# Fitting a nanobody to an acidic, helical surface

The site on this nucleotidyltransferase family protein from Anaerovibrio lipolyticus posed a mixed chemical problem. Its helices displayed carboxylates, which are costly to strip of water, beside aromatic rings, which favor burial. A binder had to accommodate both.

Target sequence: MNEYFIKLKNFTLDFWQDSDVRIYLFGSWARGEARQSSDVDIAIESKSGVYIDSALEYKVNEFREALDNSDIIYIVDVVYMGMAAECLRSSIHQEGILWKS

Starting nanobody (VHH): QVQLVETGGGLVQAGGSLRLSCVASGGTSSIFAVGWFRQAPGKERDFVAGISWSSGRAYYQDSVKGRFTISRDNAKNTVYLQMNSLKPEDTAVYYCKASVRRSSGTYGTSDVWGRGTLVTVSS

Predicted structure:
């Protein structure tokens, strides 16, 4: 794993370290099909799974803003699983790489 | 280095209004989001409202939607929480939190909290 991608992973884990969420890498980076310029797809899933949580939605926004204000070189697409379509959720559960449980 | 001071708390009757202010100083260019949280006696600190620094998009806990409005004045480094139609269950210490880029590195973030301001809503 290249040093820039490791930096993104560490940034993500540090940001979410105290949160009750699962985090998945998905998309081309998870499939091993990514190029250096490919967007990185990250999914955030509440461990409760039952509610759309306004605090979690705000924290997902904080994460997007934190990435935009960092020196992370990737464009990162962040998906909140609680509001994702079922087909996307199923794809992420099947193909995604678990970064945090 | 970033410091936050909340003002505007006090005692108000149910149905009344208050405006809270969160004034940021020191290293404010590193702030990317500001939120209001509250803690009632014996309870955990709960999210109330937040605002994105870049887009100005506002977020609200369901229980305050339509009653509270978060806004910002970038020239004054101040975020406001306008609280209308106040209820006794809104009684809490209100805290301002800023999300900031860490000053010692180019990754990671930290939270800066104000000291809080007490809001008491009497019936």
């Amino acid at each position: 794993m290249n040093e820039y991608f490791i930096k993104l992973k560490n940034f993500t884990l540090d940001f979410w370290q105290d949160s009750d969420v699962r985090i998945y890498l998905f998309g081309s980076w998870a499939r091993g099909e990514a190029r250096q310029s490919s967007d990185v797809d990250i999914a955030i899933e509440s461990k409760s799974g039952v509610y759309i949580d306004s605090a979690l939605e705000y924290k997902v926004n904080e994460f997007r803003e934190a990435l935009d204000n960092s020196d992370i070189i990737y464009i990162v697409d962040v998906v909140y699983m609680g509001m994702a379509a079922e087909c996307l959720r199923s794809s992420i559960h099947q193909e995604g790489i678990l970064w945090k449980s | 280095q970033v410091q936050l001071v909340e003002t505007g708390g006090g005692l108000v009757q149910a149905g009344g209004s208050l405006r809270l202010s969160c004034v940021a100083s020191g290293g404010t260019s590193s702030i990317f989001a500001v939120g209001w949280f509250r803690q009632a006696p014996g309870k955990e600190r709960d999210f109330v409202a937040g605002i994105s620094w870049s887009s100005g998009r506002a977020y609200y806990q369901d229980s305050v939607k339509g009653r509270f409005t978060i806004s910002r004045d970038n020239a004054k480094n101040t975020v406001y929480l306008q609280m209308n139609s106040l209820k006794p269950e809104d009684t809490a210490v209100y805290y301002c939190k800023a999300s900031v880029r860490r000053s010692s590195g180019t990754y990671g973030t930290s939270d800066v909290w104000g000291r809080g301001t007490l809001v008491t809503v009497s019936s």

All structures and outcomes here came from computation, and none was measured in an experiment. Numbering is sequential along each chain rather than following an antibody scheme.

Each round edited the parent, meaning the best binder so far. Edits were carried forward only where a variant is said to have become the parent.

## Round 1: G50Y, S54H and T109A

In the binder's CDR2, G50 grazed target Y58 and S54 hydrogen-bonded to target E65. In CDR3, T109 rested on target F15 and A66. Against the parent, the variant likely lost on binding by a wide margin. No reliable pose emerged. Tyrosine may have crowded position 50, but the other edits could also have contributed.

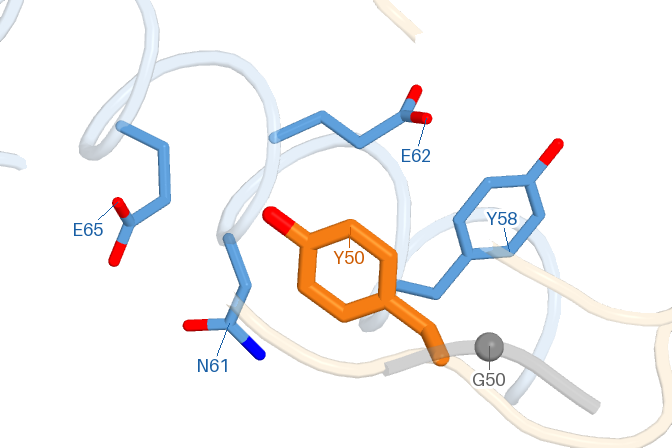
G50Y near target Y58, N61, E62 and E65, with the old side chain gray, the new one orange and target residues blue. Each close-up shows one of several predicted models, with close polar atoms joined by dashes; the discussion ignores those that don't recur across predictions.

## Round 2: G50Q and I51E

Both CDR2 residues had only brushed target Y58. The takeaway was that predicted binding deteriorated sharply. The binder could not be placed with confidence, perhaps partly because added negative charge suited this acidic site poorly.

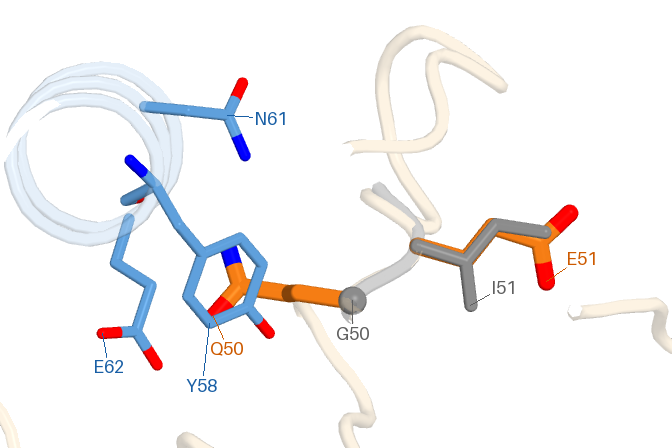
G50Q and I51E laid onto the parent's pose, near target Y58, N61 and E62.

## Round 3: G50L and T106A

G50 lay at the edge of target Y58, while T106 in CDR3 had no steady partner. Given these edits, the variant was expected to roughly equal the parent. L50 packed against target Y58 and N61, but the pose shifted and hydrogen bonds from binder V34 and S54 disappeared. Gains and losses may have cancelled.

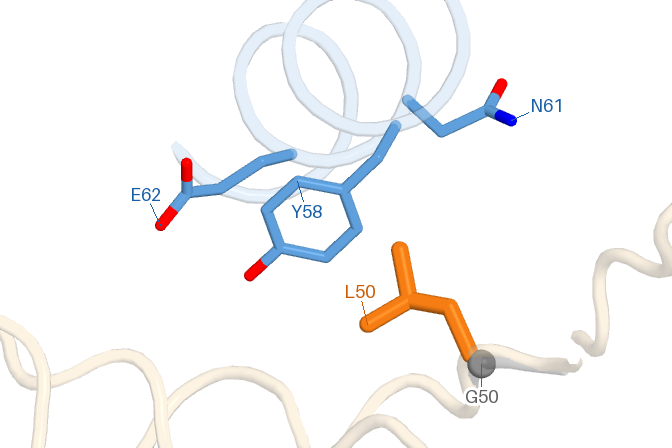
G50L near target Y58, N61 and E62, with the parent laid onto the new pose.

## Round 4: A33K and G50R

A33 in CDR1 lightly touched target Y58 and E62, and G50 skimmed the same tyrosine. Carrying both edits, the nanobody was probably a far weaker binder than the parent. Its pose was uncertain. Positive charge might seem suited to an acidic surface, but these long side chains may have lacked room.

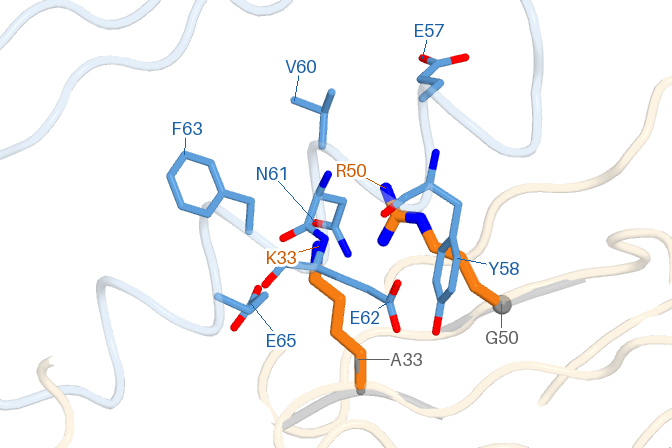
A33K and G50R laid onto the parent's pose, near target E57, Y58, N61, E62 and E65.

## Round 5: F32L and R102S

F32 in CDR1 lay across target E62, E65 and A66, while R102 in CDR3 grazed target D14. When the edits were introduced, predicted binding improved, and the variant became the parent.

L32 kept only target E65, S102 had no lasting contact, and several other CDR3 contacts disappeared. The contacts did not explain the gain, and neither edit could be credited alone.

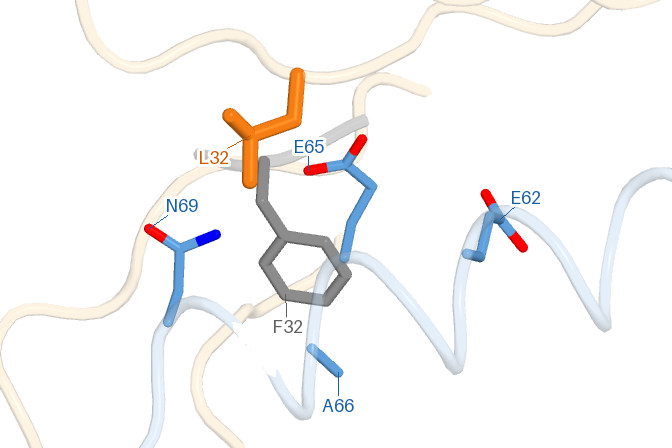
F32L beside target E62, E65, A66 and N69.

## Round 6: I51R and K97Y

I51 scarcely met target Y58, whereas K97 in CDR3 formed a salt bridge with target E62. Against the parent, this pair likely lost heavily on binding. No dependable pose was found. Removing the lysine plausibly left the glutamate without a countercharge.

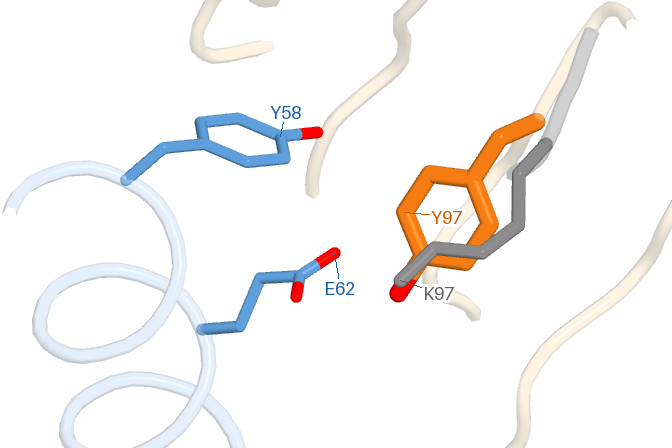
K97Y laid onto the parent's pose, near target Y58 and E62.

## Round 7: S52E, R101K and G108I

S52 in CDR2 brushed target N61. In CDR3, R101 packed against and hydrogen-bonded to target N69, and G108 skimmed target F11, A66, N69 and S70. Here, modelled binding deteriorated greatly. With no trustworthy pose, an extra carboxylate and bulk in place of glycine were only possible causes.

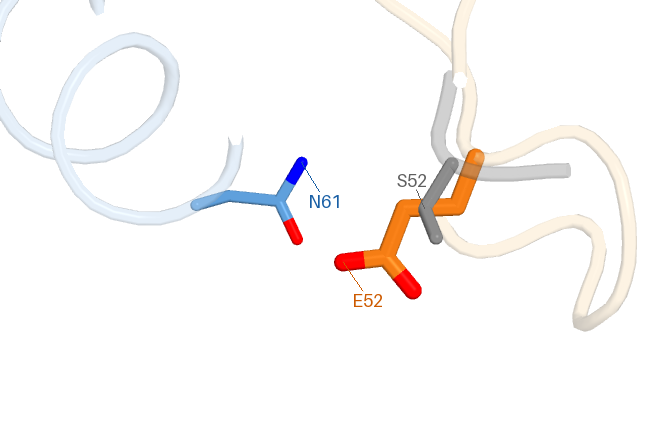
S52E laid onto the parent's pose, near target N61.

## Round 8: Y59N and Y107F

Y59 in CDR2 covered target E57, Y58 and N61, and Y107 in CDR3 leaned on target D14. The variant was expected to fall short of the parent.

F107 reached target N10, F11 and D14, but N59 retained only target Y58, and the salt bridge from binder R57 to target E57 vanished. Losing the broad ring at 59 may have outweighed the new packing.

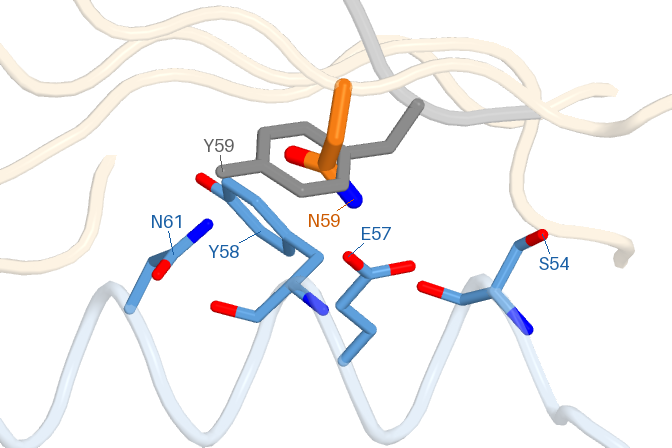
Y59N beside target S54, E57, Y58 and N61.

## Round 9: G50Y, K97L and T106A

G50 and T106 made glancing contact with target Y58 and F11, respectively, while K97 paired with target E62. With these edits, the nanobody probably bound far more weakly than the parent. No pose was convincing. Two earlier suspects had recurred: a ring at 50 and no charge at 97.

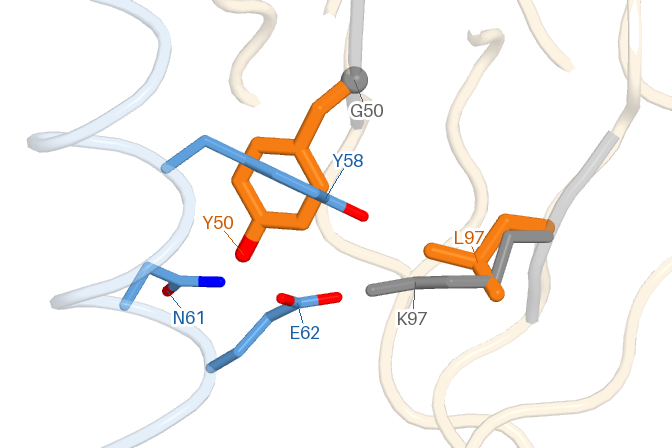
G50Y and K97L laid onto the parent's pose, near target Y58, N61 and E62.

## Round 10: A33T, S99L and T109V

A33 rested on target Y58, S99 in CDR3 grazed target E62, and T109 sat against target A66. Once the edits were introduced, computed binding improved, and this variant became the parent.

T33 hydrogen-bonded to target Y58 and E62. L99 packed against target E62 and A66, and V109 against target F11, A66 and N69. Binder Y107 also gained packing with target K7 and F11 and a hydrogen bond to target D14. A small hydroxyl-bearing residue and a larger nonpolar patch probably shared the credit.

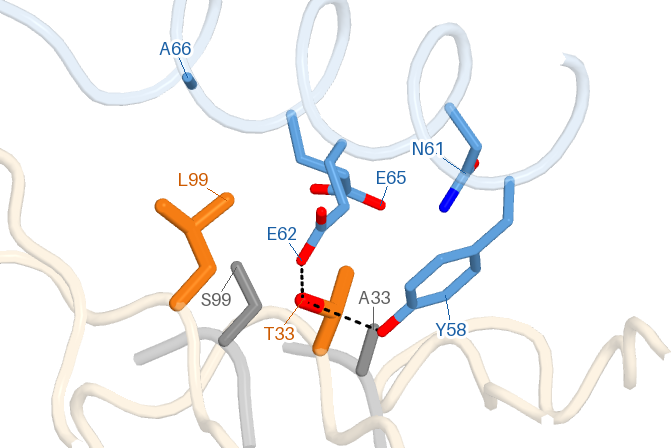
A33T and S99L among target Y58, N61, E62, E65 and A66.

## Round 11: V34I and L99F

V34 in CDR1 hydrogen-bonded through its backbone to target Y58, and L99 covered target E62 and A66. Against the parent, the pair likely lost on binding. I34 kept its bond and F99 added target F15, but binder Y107 lost target K7 and a backbone hydrogen bond with target D71. The larger ring may have displaced CDR3.

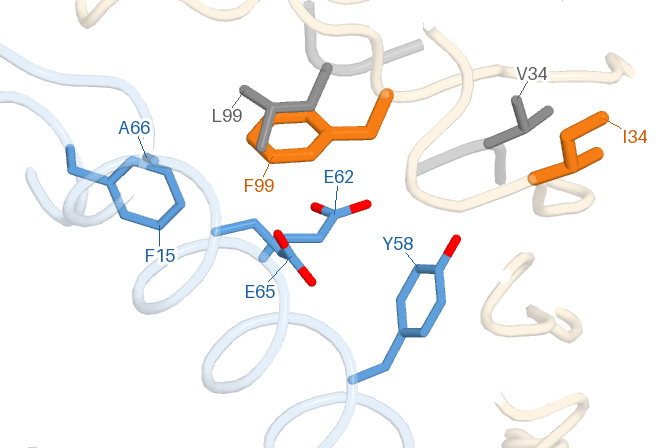
V34I and L99F near target F15, Y58, E62 and A66.

## Round 12: L32I and L99F

L32 lay against target E65 and N69, and L99 against target E62 and A66. The result was a steep decline in predicted binding. F99 again reached target F15, with the same losses at binder Y107. In addition, I32 lost target N69 and binder V109 lost target F11. Branching nearer the backbone at 32 may have compounded the disturbance.

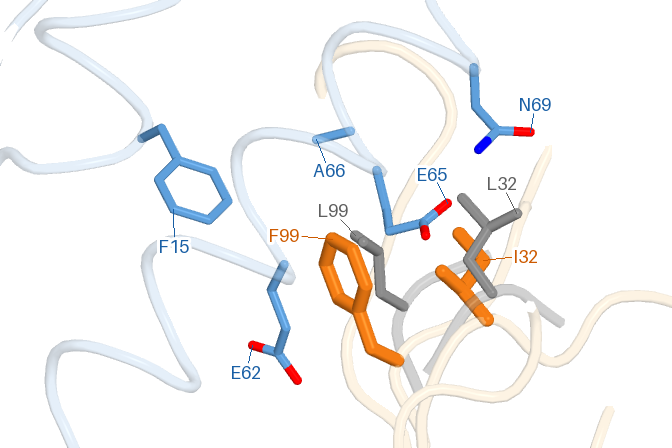
L32I and L99F near target F15, E62, E65, A66 and N69.

## Round 13: G50R, S52M and Y59L

G50 grazed target Y58, and S52 brushed target N61 and E65. Y59 spanned target E57, Y58 and N61, hydrogen-bonding to the last. The variant was expected to fall far short of the parent. It had no reliable pose, possibly because CDR2 gained bulk at two small positions while losing its aromatic contact.

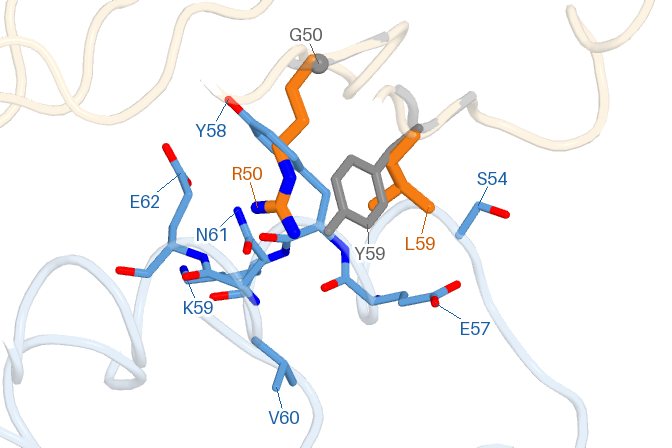
G50R and Y59L laid onto the parent's pose, near target S54, E57, Y58, N61 and E62.

## Round 14: L32R, R57H and T106R

L32 touched target E65 and N69, R57 in CDR2 formed a salt bridge with target E57, and T106 had no steady contact. So edited, the binder was probably much weaker than the parent.

R32 added a hydrogen bond to target N69, and R106 paired with target D14. However, H57 disengaged, and CDR3 lost the bond to target D71 and some packing against target F11. The new polar contacts apparently could not compensate.

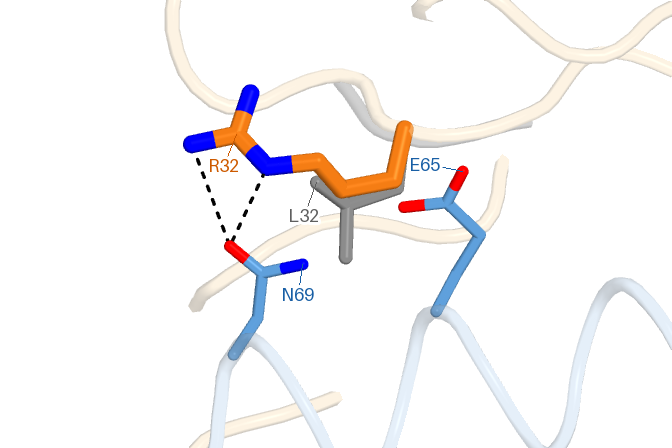
L32R beside target E65 and N69.

## Round 15: Y59F, R101Y and T106D

Besides their packing, Y59 hydrogen-bonded to target N61 and R101 to target N69; T106 was free. When these edits entered the parent, modelled binding weakened. F59 packed as before without the bond, Y101 hardly reached target N69, and D106 found no partner. Binder Y107 also lost its bonds to target D14 and D71, so reduced hydrogen bonding was a plausible cause.

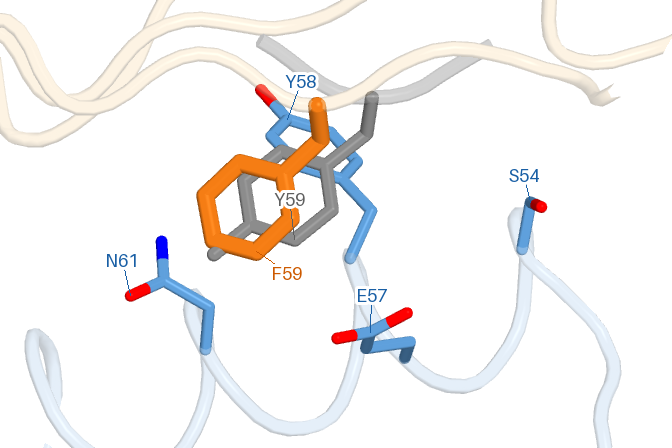
Y59F beside target S54, E57, Y58 and N61.

## Round 16: T33A and V109T

T33 hydrogen-bonded to target Y58 and E62, while V109 contacted target F11, A66 and N69. Against the parent, reverting both likely lost on binding. A33 made only glancing contacts, and T109 kept only target A66. This suggested that L99 alone could not reproduce the full gain of round 10.

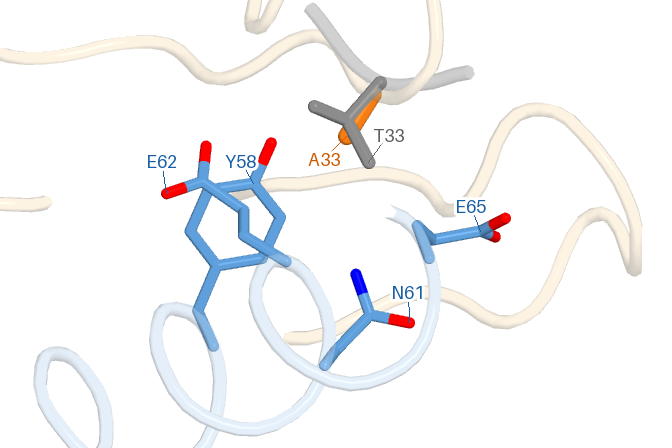
T33A beside target Y58, N61, E62 and E65.

## Round 17: L32K, S104R and V109L

L32 met target E65 and N69, V109 met target F11, A66 and N69, and S104 in CDR3 had no stable contact. The upshot was that predicted binding deteriorated. K32 lost target N69, L109 lost target F11, and R104 remained unpaired. Binder Y107 traded target K7 and D71 for F15, suggesting that the loop had settled less favorably.

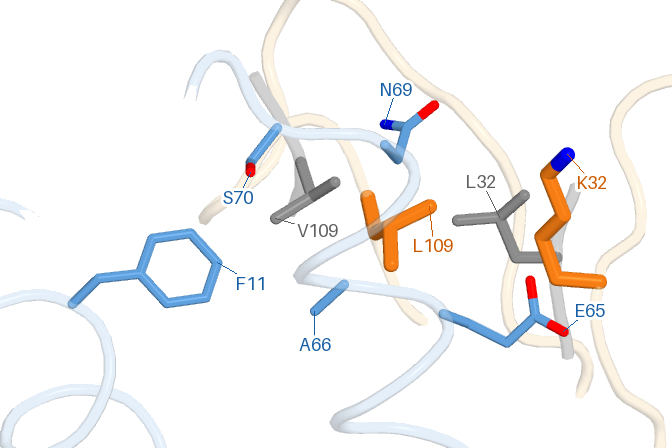
L32K and V109L near target F11, E65, A66 and N69.

## Round 18: L32K, T33F and V34M

L32 rested on target E65 and N69, T33 bonded to target Y58 and E62, and the V34 backbone held that same tyrosine. This variant was expected to bind far less well than the parent.

K32 kept only target E65, while M34 preserved its backbone bond. F33 spread over target Y58, N61, E62 and E65 without threonine's hydrogen bonds, and binder G35 lost its backbone bond to target Y58. The ring may have wedged the surfaces apart.

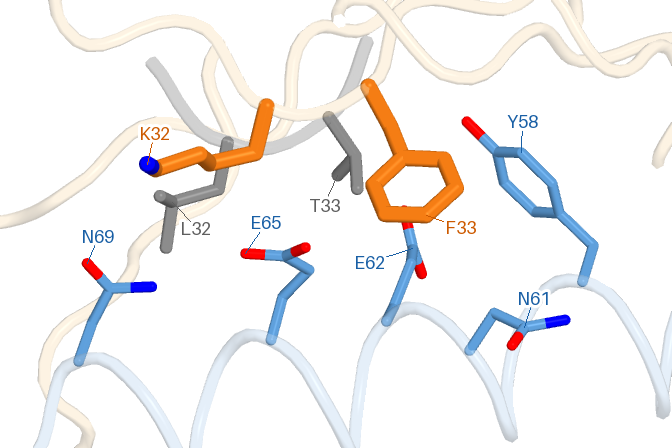
L32K and T33F near target Y58, N61, E62, E65 and N69.

## Round 19: S103E and G105S

Neither CDR3 residue had a steady contact with the target. Carrying these edits, the nanobody probably bound about as well as the parent. The new side chains also stayed clear, which likely explained the tolerance.

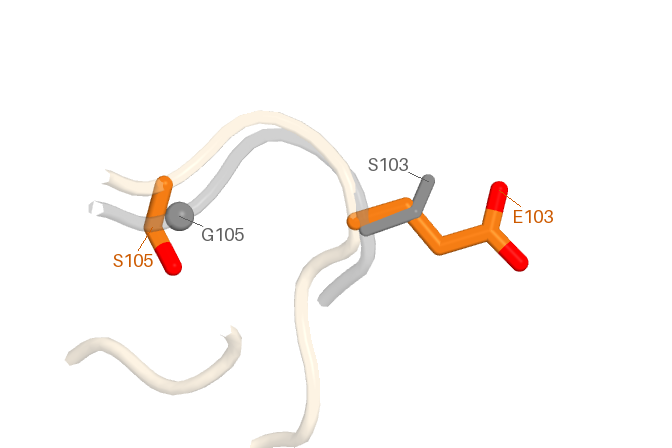
S103E and G105S, with no target residue near enough to draw.

## The final design

The best design was that of round 10, carrying F32L, A33T, S99L, R102S and T109V. It was predicted to bind far better than the start, with a confidently modelled interface.

Final sequence: QVQLVETGGGLVQAGGSLRLSCVASGGTSSILTVGWFRQAPGKERDFVAGISWSSGRAYYQDSVKGRFTISRDNAKNTVYLQMNSLKPEDTAVYYCKALVRSSSGTYGVSDVWGRGTLVTVSS

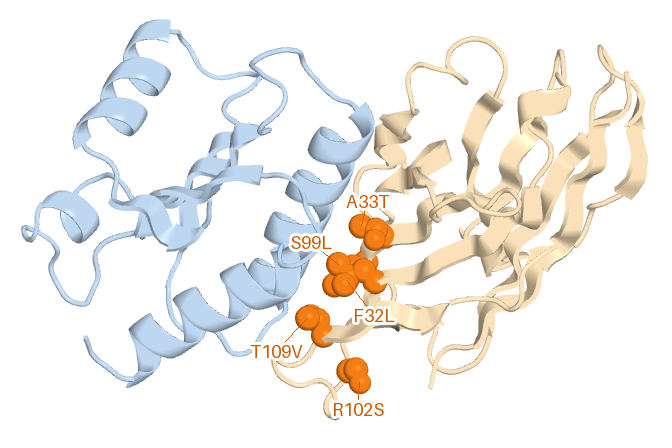
The final complex, with the target pale blue, the binder pale orange and side chains changed from the start as orange spheres.

## What this target wanted from a binder

The predictions favored a close fit around target Y58, supplied by binder T33, the backbones of V34 and G35, and the rings of Y59 and framework F47. They favored positive charge where it had a partner, with binder R57 at target E57 and K97 at target E62. Moderate aliphatic side chains suited binder positions 32, 99 and 109, while R101 held target N69 and Y107 linked target K7, F11, D14 and D71.

The predictions disfavored variants that removed either salt bridge, replaced binder Y59, or put phenylalanine at binder position 33 or 99. Glycine was the safest choice at 50: leucine was tolerated with a shifted pose, whereas variants with tyrosine, glutamine or arginine fared far worse. Because edits always came in groups, these preferences remained inferences. Overall, the predictions favored modest added packing that preserved the surrounding hydrogen bonds and charge pairs.